# Binder variants against a thiamine-binding protein

The target is an archaeal thiamine-binding protein domain-containing protein.

Target sequence: MIVAEFSVIPMGAGTSAGRYIRAVHEMLRNSGIRFVPGAMSTTIEAESIEQVCMIVERANKILTDMEVQRVITTVTIDYRLDKVISIDTKLKALEGGA

Starting minibinder sequence: NTKIEKIKPIVFRFTDEKLGIIILAILEIKGPKHLIATFRLDVTKEAMDKMNEEDRKELKQVLMKAVEVLEEDAN

This is the structural model for those sequences.
Amino acid sequence: MIVAEFSVIPMGAGTSAGRYIRAVHEMLRNSGIRFVPGAMSTTIEAESIEQVCMIVERANKILTDMEVQRVITTVTIDYRLDKVISIDTKLKALEGGA
Amino acid sequence: NTKIEKIKPIVFRFTDEKLGIIILAILEIKGPKHLIATFRLDVTKEAMDKMNEEDRKELKQVLMKAVEVLEEDAN
Repeated sequence: MIVAEFSVIPMGAGTSAGRYIRAVHEMLRNSGIRFVPGAMSTTIEAESIEQVCMIVERANKILTDMEVQRVITTVTIDYRLDKVISIDTKLKALEGGA
Repeated sequence: NTKIEKIKPIVFRFTDEKLGIIILAILEIKGPKHLIATFRLDVTKEAMDKMNEEDRKELKQVLMKAVEVLEEDAN
């Protein structure tokens, strides 16, 4: 299990970026991937780095198919082989410190 | 007995001028089995529309290669 956070910025979208972000969230819902939308980014649980890359590619395709001319995407991946992580385990760590 | 080490992040920059794609990757090694990878992609609709299936596989492979350093060290 990999925890990743990504944000997509539809450049030149004007005042209504929300419809673009909702389209990306609908894609995530239809994929069955667990995600938590945040104010600045979306956190996902992925099975592999390849799945993260696929989600990012799909998000960019959705936006450009909706006529967004340029997309800036930032992705942060917490990749570790020494323990199993999830959104829940990362949130629970905030309660107990390290 | 505190030891402070300066750990330099590994930075990769990939630019495809034909497609107009810029990828910046920053890898932060947190430990022998722990990596934080950050990617920034700057992609245009023109590039997305021009990509055929092989171009899309190549883009994904570039992103995958940025993190394969940890898998090689895990052996």

All structures and binding outcomes here come from computed models of the complex, not from measurements.

## p.Ala37Phe

Ala37, in the binder's fourth strand, makes a backbone hydrogen bond with target Ile77. With phenylalanine here, does the binder hold on any differently?

Prediction: Not really, so the starting design stays. The ring keeps the backbone bond and touches target Ile49, Ile77 and Tyr79, but this extra packing brings no clear benefit.

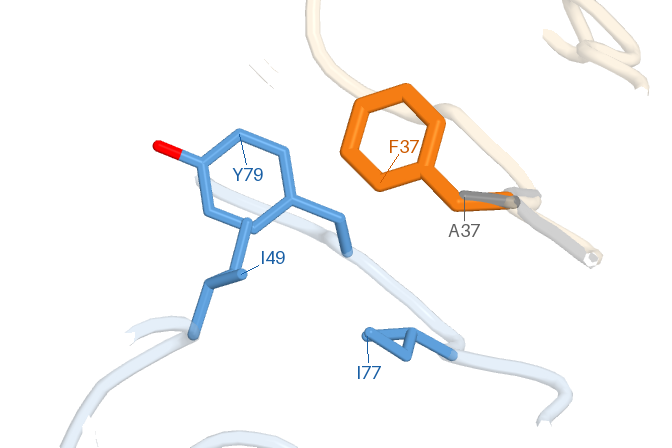
Binder p.Ala37Phe, with the old side chain gray, the new one orange, and target Ile49, Ile77 and Tyr79 blue. Dashes in these pictures mark polar contacts in a single prediction; the text counts only contacts that most of the models share.

## p.Leu35Arg and p.Lys45Met

Binder strand residue Leu35 lies against target Tyr79 and pairs with its backbone. Lys45, in the binder's first helix, touches target Thr64, Glu67 and Gln69. Do arginine at 35 and methionine at 45 leave binding increased, decreased or unchanged?

Prediction: Decreased, and neither is kept. Arg35 retains only the backbone bond. Met45 still packs, but loses a salt bridge to target Glu67 and a hydrogen bond to the Thr64 backbone. Either change could be responsible.

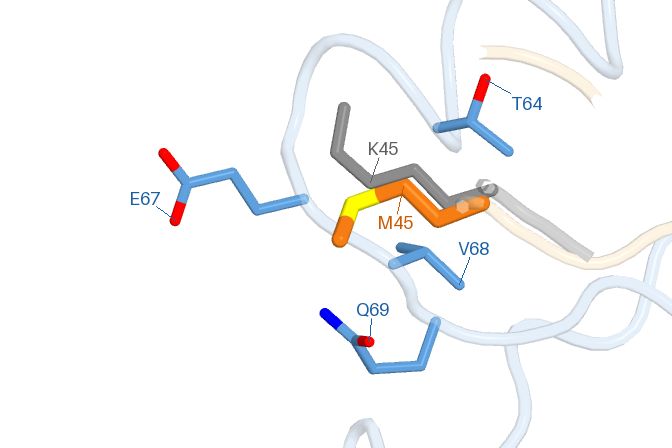
Binder p.Lys45Met beside target Thr64, Glu67, Val68 and Gln69.

## p.Thr38Lys and p.Lys45Met

Binder Thr38 only grazes the target strand at Thr74, Val75 and Thr76. What does lysine here do to binding when combined with the same methionine at 45?

Prediction: The pair impairs binding and is dropped. Lys38 rests on target Thr76, while Met45 again lacks lysine's polar bonds. That shared loss is the likeliest cause in both variants, though neither isolates it.

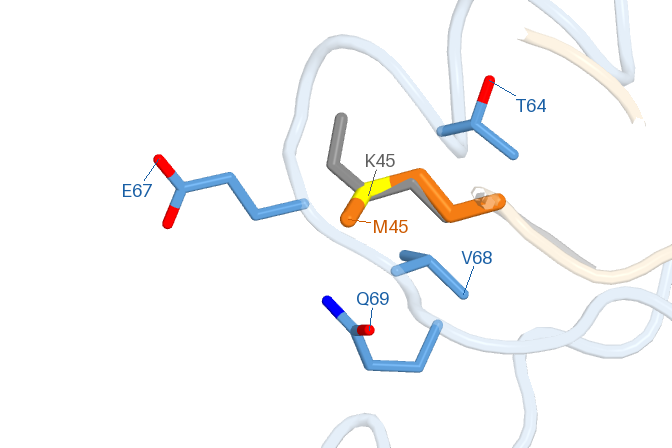
Binder p.Lys45Met with target Thr64 and loop residues Glu67 to Gln69.

## p.Ala37Phe and p.Lys60Ile

Lys60, in the binder's second helix, touches target Cys53 and forms a salt bridge with Glu50. How would you describe the impact of isoleucine here, together with phenylalanine at 37, opposite target Ile77?

Prediction: Positive, most likely, and both changes enter the best design so far. Ile60 gives up the salt bridge and lies against target Cys53, Met54 and Glu57, while Phe37 touches Ile77. Since Phe37 alone made little difference, the gain probably involves isoleucine's nonpolar fit against the target helix, perhaps helped by the ring.

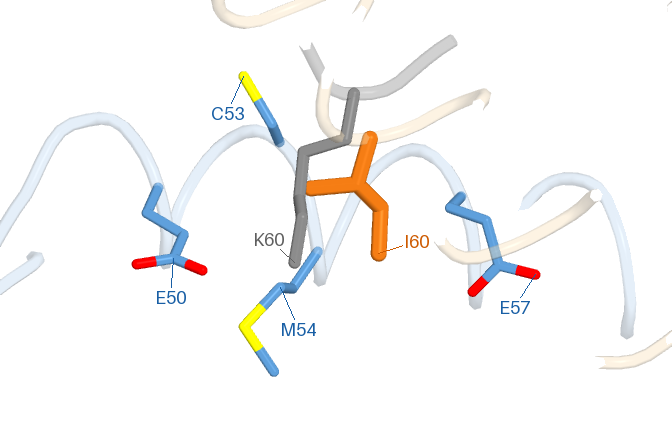
Binder p.Lys60Ile facing target Glu50, Cys53, Met54 and Glu57.

## p.Phe37Tyr and p.Arg40Tyr

On the binder strand, Phe37 touches target Ile77, and Arg40 touches target Ile72. What would you anticipate from tyrosine at both positions?

Prediction: Essentially no change, and neither is kept. Tyr37 reaches target Ile49, Ile77 and Tyr79, whereas Tyr40 leaves Ile72 and only brushes Thr73 and Thr74. The effects may be small or may cancel.

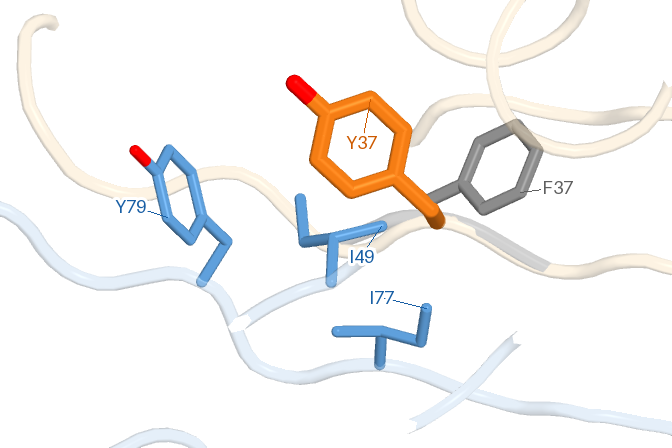
Binder p.Phe37Tyr among target Ile49, Ile77 and Tyr79.

## p.Met64Glu

Met64, in the binder's second helix, rests on target Glu50 and Cys53. In what direction, if any, would glutamate move binding?

Prediction: It stays put, so Met64 remains. Glutamate keeps both contacts, which may explain why its negative charge is tolerated near target Glu50.

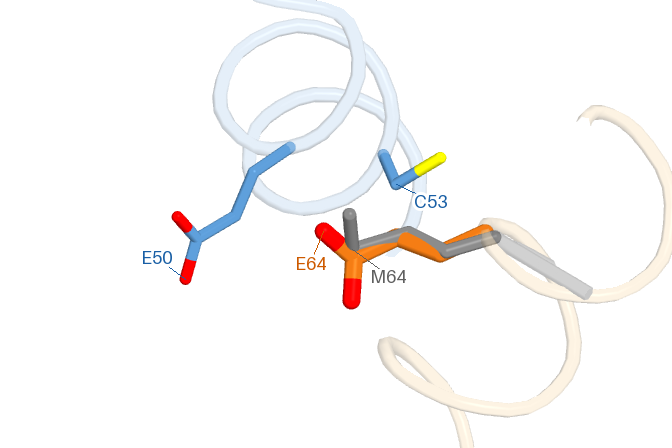
Binder p.Met64Glu next to target Glu50 and Cys53.

## p.Arg56Tyr

Arg56, in the same binder helix, forms a salt bridge with target Glu57 and lies against the like-charged Lys61. With tyrosine here, does the binder hold on any differently?

Prediction: Yes, its hold weakens, so Arg56 stays. Tyrosine touches target Glu57 and hydrogen-bonds to the Cys53 backbone, but the salt bridge disappears, and binder Leu59 and Ile60 lose packing. These losses probably outweigh the new bond.

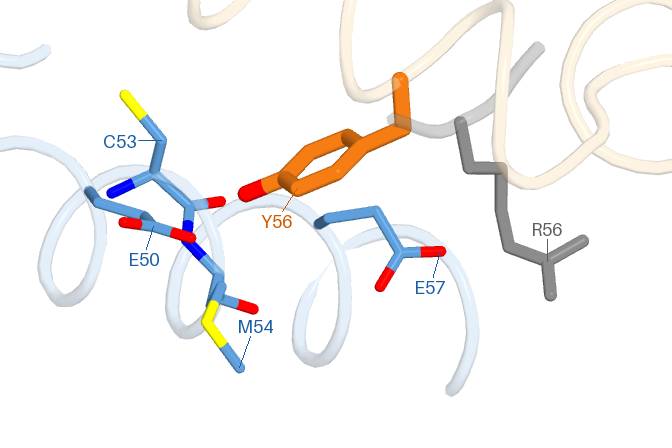
Binder p.Arg56Tyr near target Glu50, Cys53, Met54 and Glu57, with the old binder overlaid on the new pose.

## p.Phe39Leu

Binder strand residue Phe39 meets target Val75 through both packing and a backbone hydrogen bond. Would you classify binding with leucine as increased, decreased or unchanged?

Prediction: Greatly increased, and Leu39 joins the best design so far. It makes the same contacts, so they do not explain the gain. A smaller nonpolar side chain may simply fit more comfortably.

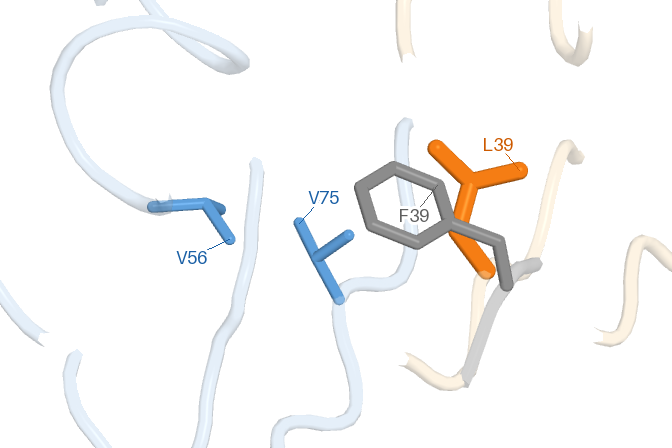
Binder p.Phe39Leu with target Val56 and Val75.

## p.Glu71Lys

Glu71, late in the binder's second helix, touches and hydrogen-bonds to target Tyr79. What does reversing its charge with lysine do?

Prediction: It leaves binding about the same, and Glu71 is retained. Lysine still leans on target Tyr79 without the hydrogen bond, suggesting that this bond contributes little.

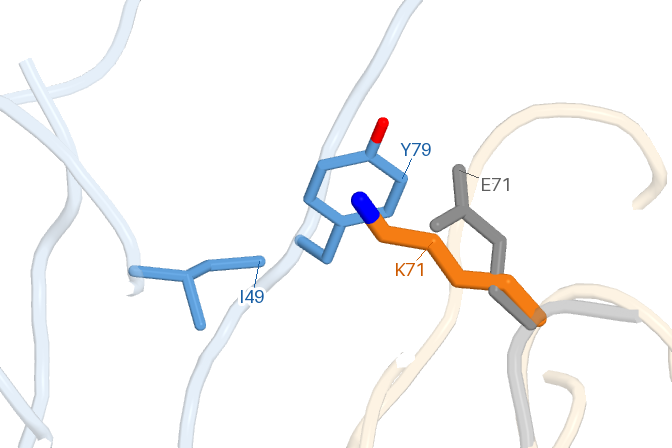
Binder p.Glu71Lys near target Ile49 and Tyr79.

## p.Phe37Arg

In the best design so far, binder Phe37 sits against target Ile77 and Tyr79. How would you describe the impact of arginine here?

Prediction: Negative, most likely, so Phe37 stays. Arginine keeps the backbone bond and touches target Tyr79 but no longer packs against Ile77, and binder Glu71 loses contact with Tyr79. As alanine, phenylalanine and tyrosine are all tolerated, charge in this largely nonpolar spot is the probable problem.

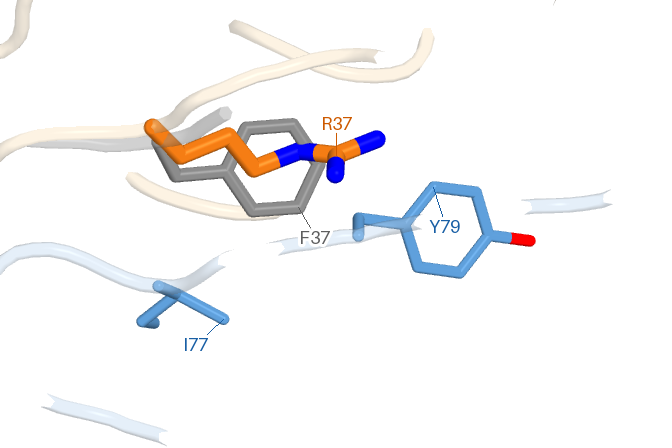
Binder p.Phe37Arg beside target Ile77 and Tyr79.

## p.Thr38Trp

Binder Thr38 now hydrogen-bonds to target Thr76 on the neighboring strand. What outcome would you anticipate from bulky tryptophan?

Prediction: Essentially no change, and Thr38 remains. Tryptophan loses the bond and only skims target Thr74 to Thr76, so the threonine's bond appears dispensable.

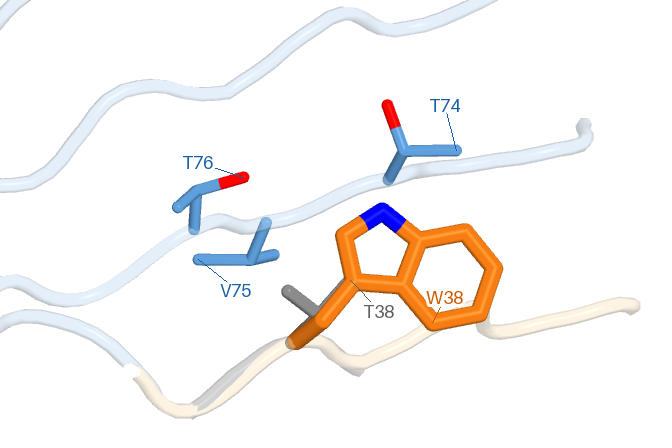
Binder p.Thr38Trp alongside target Thr74, Val75 and Thr76.

## p.Ile22Asn and p.His34Lys

Ile22, in the binder's third strand, has no lasting target contact. His34, in its fourth, hydrogen-bonds to target Asp78 and touches Arg80. Which way, if any, would asparagine at 22 and lysine at 34 move binding?

Prediction: Neither way, and the pair is set aside. Asn22 still makes no lasting contact, while Lys34 touches target Arg80 but loses the Asp78 bond, which seems to matter little.

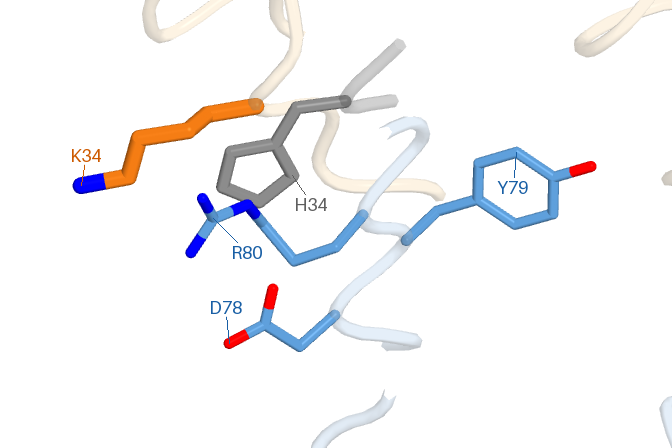
Binder p.His34Lys with target Asp78, Tyr79 and Arg80.

## p.Arg40Gly

Binder Arg40 lies on target Ile72, near the like-charged Arg70. If glycine removes this side chain, does the binder hold on any differently?

Prediction: Not really, so Arg40 stays. Glycine makes only faint contact with target Thr73 and Thr74. Relief from repulsion may offset the lost packing, or the side chain may add little anyway.

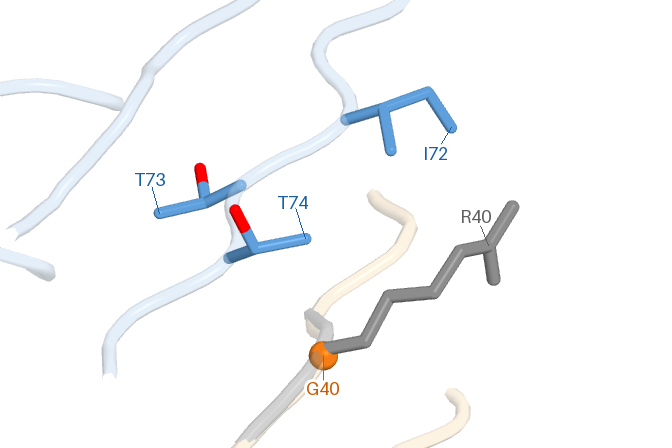
Binder p.Arg40Gly opposite target Ile72, Thr73 and Thr74.

## p.Ile10Gly

Ile10 sits in a binder loop and has no consistent contact with the target. With glycine here, is binding increased, decreased or unchanged?

Prediction: Increased, and Gly10 enters the best design so far. It has no consistent target contact either, so contacts cannot explain the result. Glycine might let the loop adopt a more favorable shape.

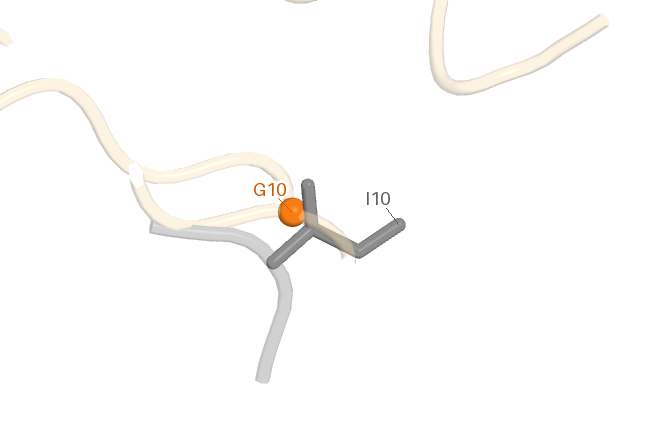
Binder p.Ile10Gly, with no target residue near enough to show.

## p.His34Arg

Binder His34 hydrogen-bonds to target Asp78 and rests against Arg80. What does arginine here do to binding?

Prediction: It leaves binding essentially unchanged, and His34 is retained. Arginine forms a salt bridge with target Asp78 but also puts positive charge beside Arg80, so attraction and repulsion may balance.

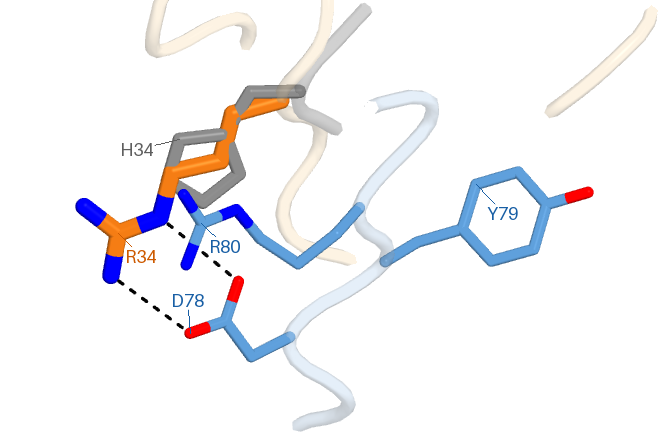
Binder p.His34Arg beside target Asp78, Tyr79 and Arg80.

## p.Val43Thr and p.Asp73Glu

Binder strand residue Val43 touches target Asn60 and pairs with the Val71 backbone. Asp73, in the binder's second helix, has no stable target contact. How would you describe the impact of threonine at 43 and glutamate at 73?

Prediction: Negligible, most likely, and neither is kept. Thr43 preserves the backbone pairing and trades packing on target Asn60 for a hydrogen bond, plausibly an even exchange. Glu73 gains no contact.

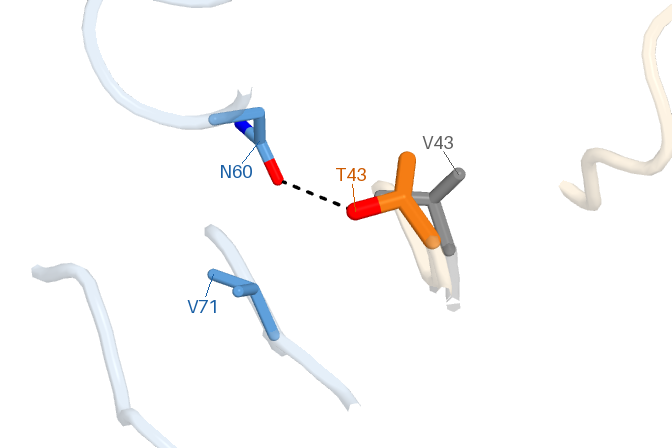
Binder p.Val43Thr with target Asn60 and Val71.

## p.Lys33Tyr

Binder loop residue Lys33 touches target Leu81 and Asp82 and makes a backbone hydrogen bond with Leu81. What would you anticipate from tyrosine?

Prediction: Essentially no change, so Lys33 stays. Tyrosine reproduces these contacts, suggesting that they depend little on the side chain's identity.

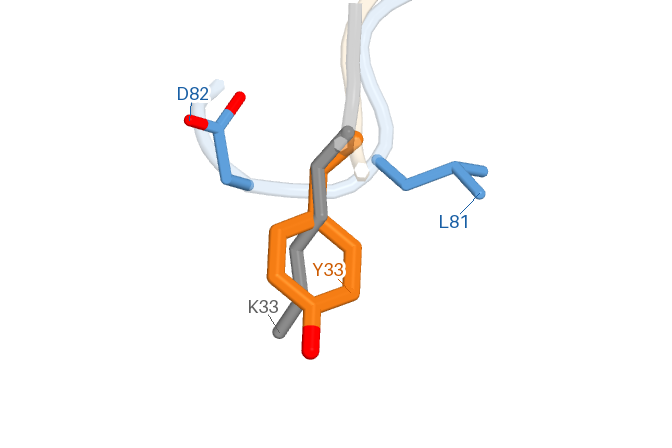
Binder p.Lys33Tyr next to target Leu81 and Asp82.

## What this target wants from a binder

The best design overall carries p.Ile10Gly, p.Ala37Phe, p.Phe39Leu and p.Lys60Ile, and is predicted to bind far better than the start.

Final sequence: NTKIEKIKPGVFRFTDEKLGIIILAILEIKGPKHLIFTLRLDVTKEAMDKMNEEDRKELIQVLMKAVEVLEEDAN

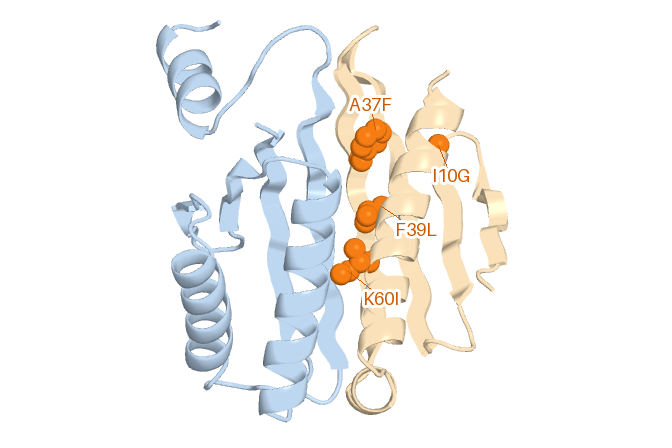
The final complex, with the target pale blue, the binder pale orange, and side chains that differ from the start as orange spheres.

The predictions favor a binder whose residues 33 to 43 pair, backbone to backbone, with the target from Leu81 to Val71. Along this stretch they strongly prefer leucine to phenylalanine at 39, and an uncharged residue to arginine at 37. Binder positions 33, 34, 38, 40 and 43 each accept a substitution with little effect.

Against the target helix, the models favor nonpolar isoleucine at binder position 60, assessed together with Phe37, and arginine at 56 to pair with target Glu57. Lysine at binder position 45, reaching target Glu67, also appears valuable. Away from the interface, glycine is preferred at binder position 10, for unclear reasons.

The predictions argue against arginine at binder position 37, tyrosine at 56 and, probably, methionine at 45. Extra contacts alone do not reliably improve modelled binding.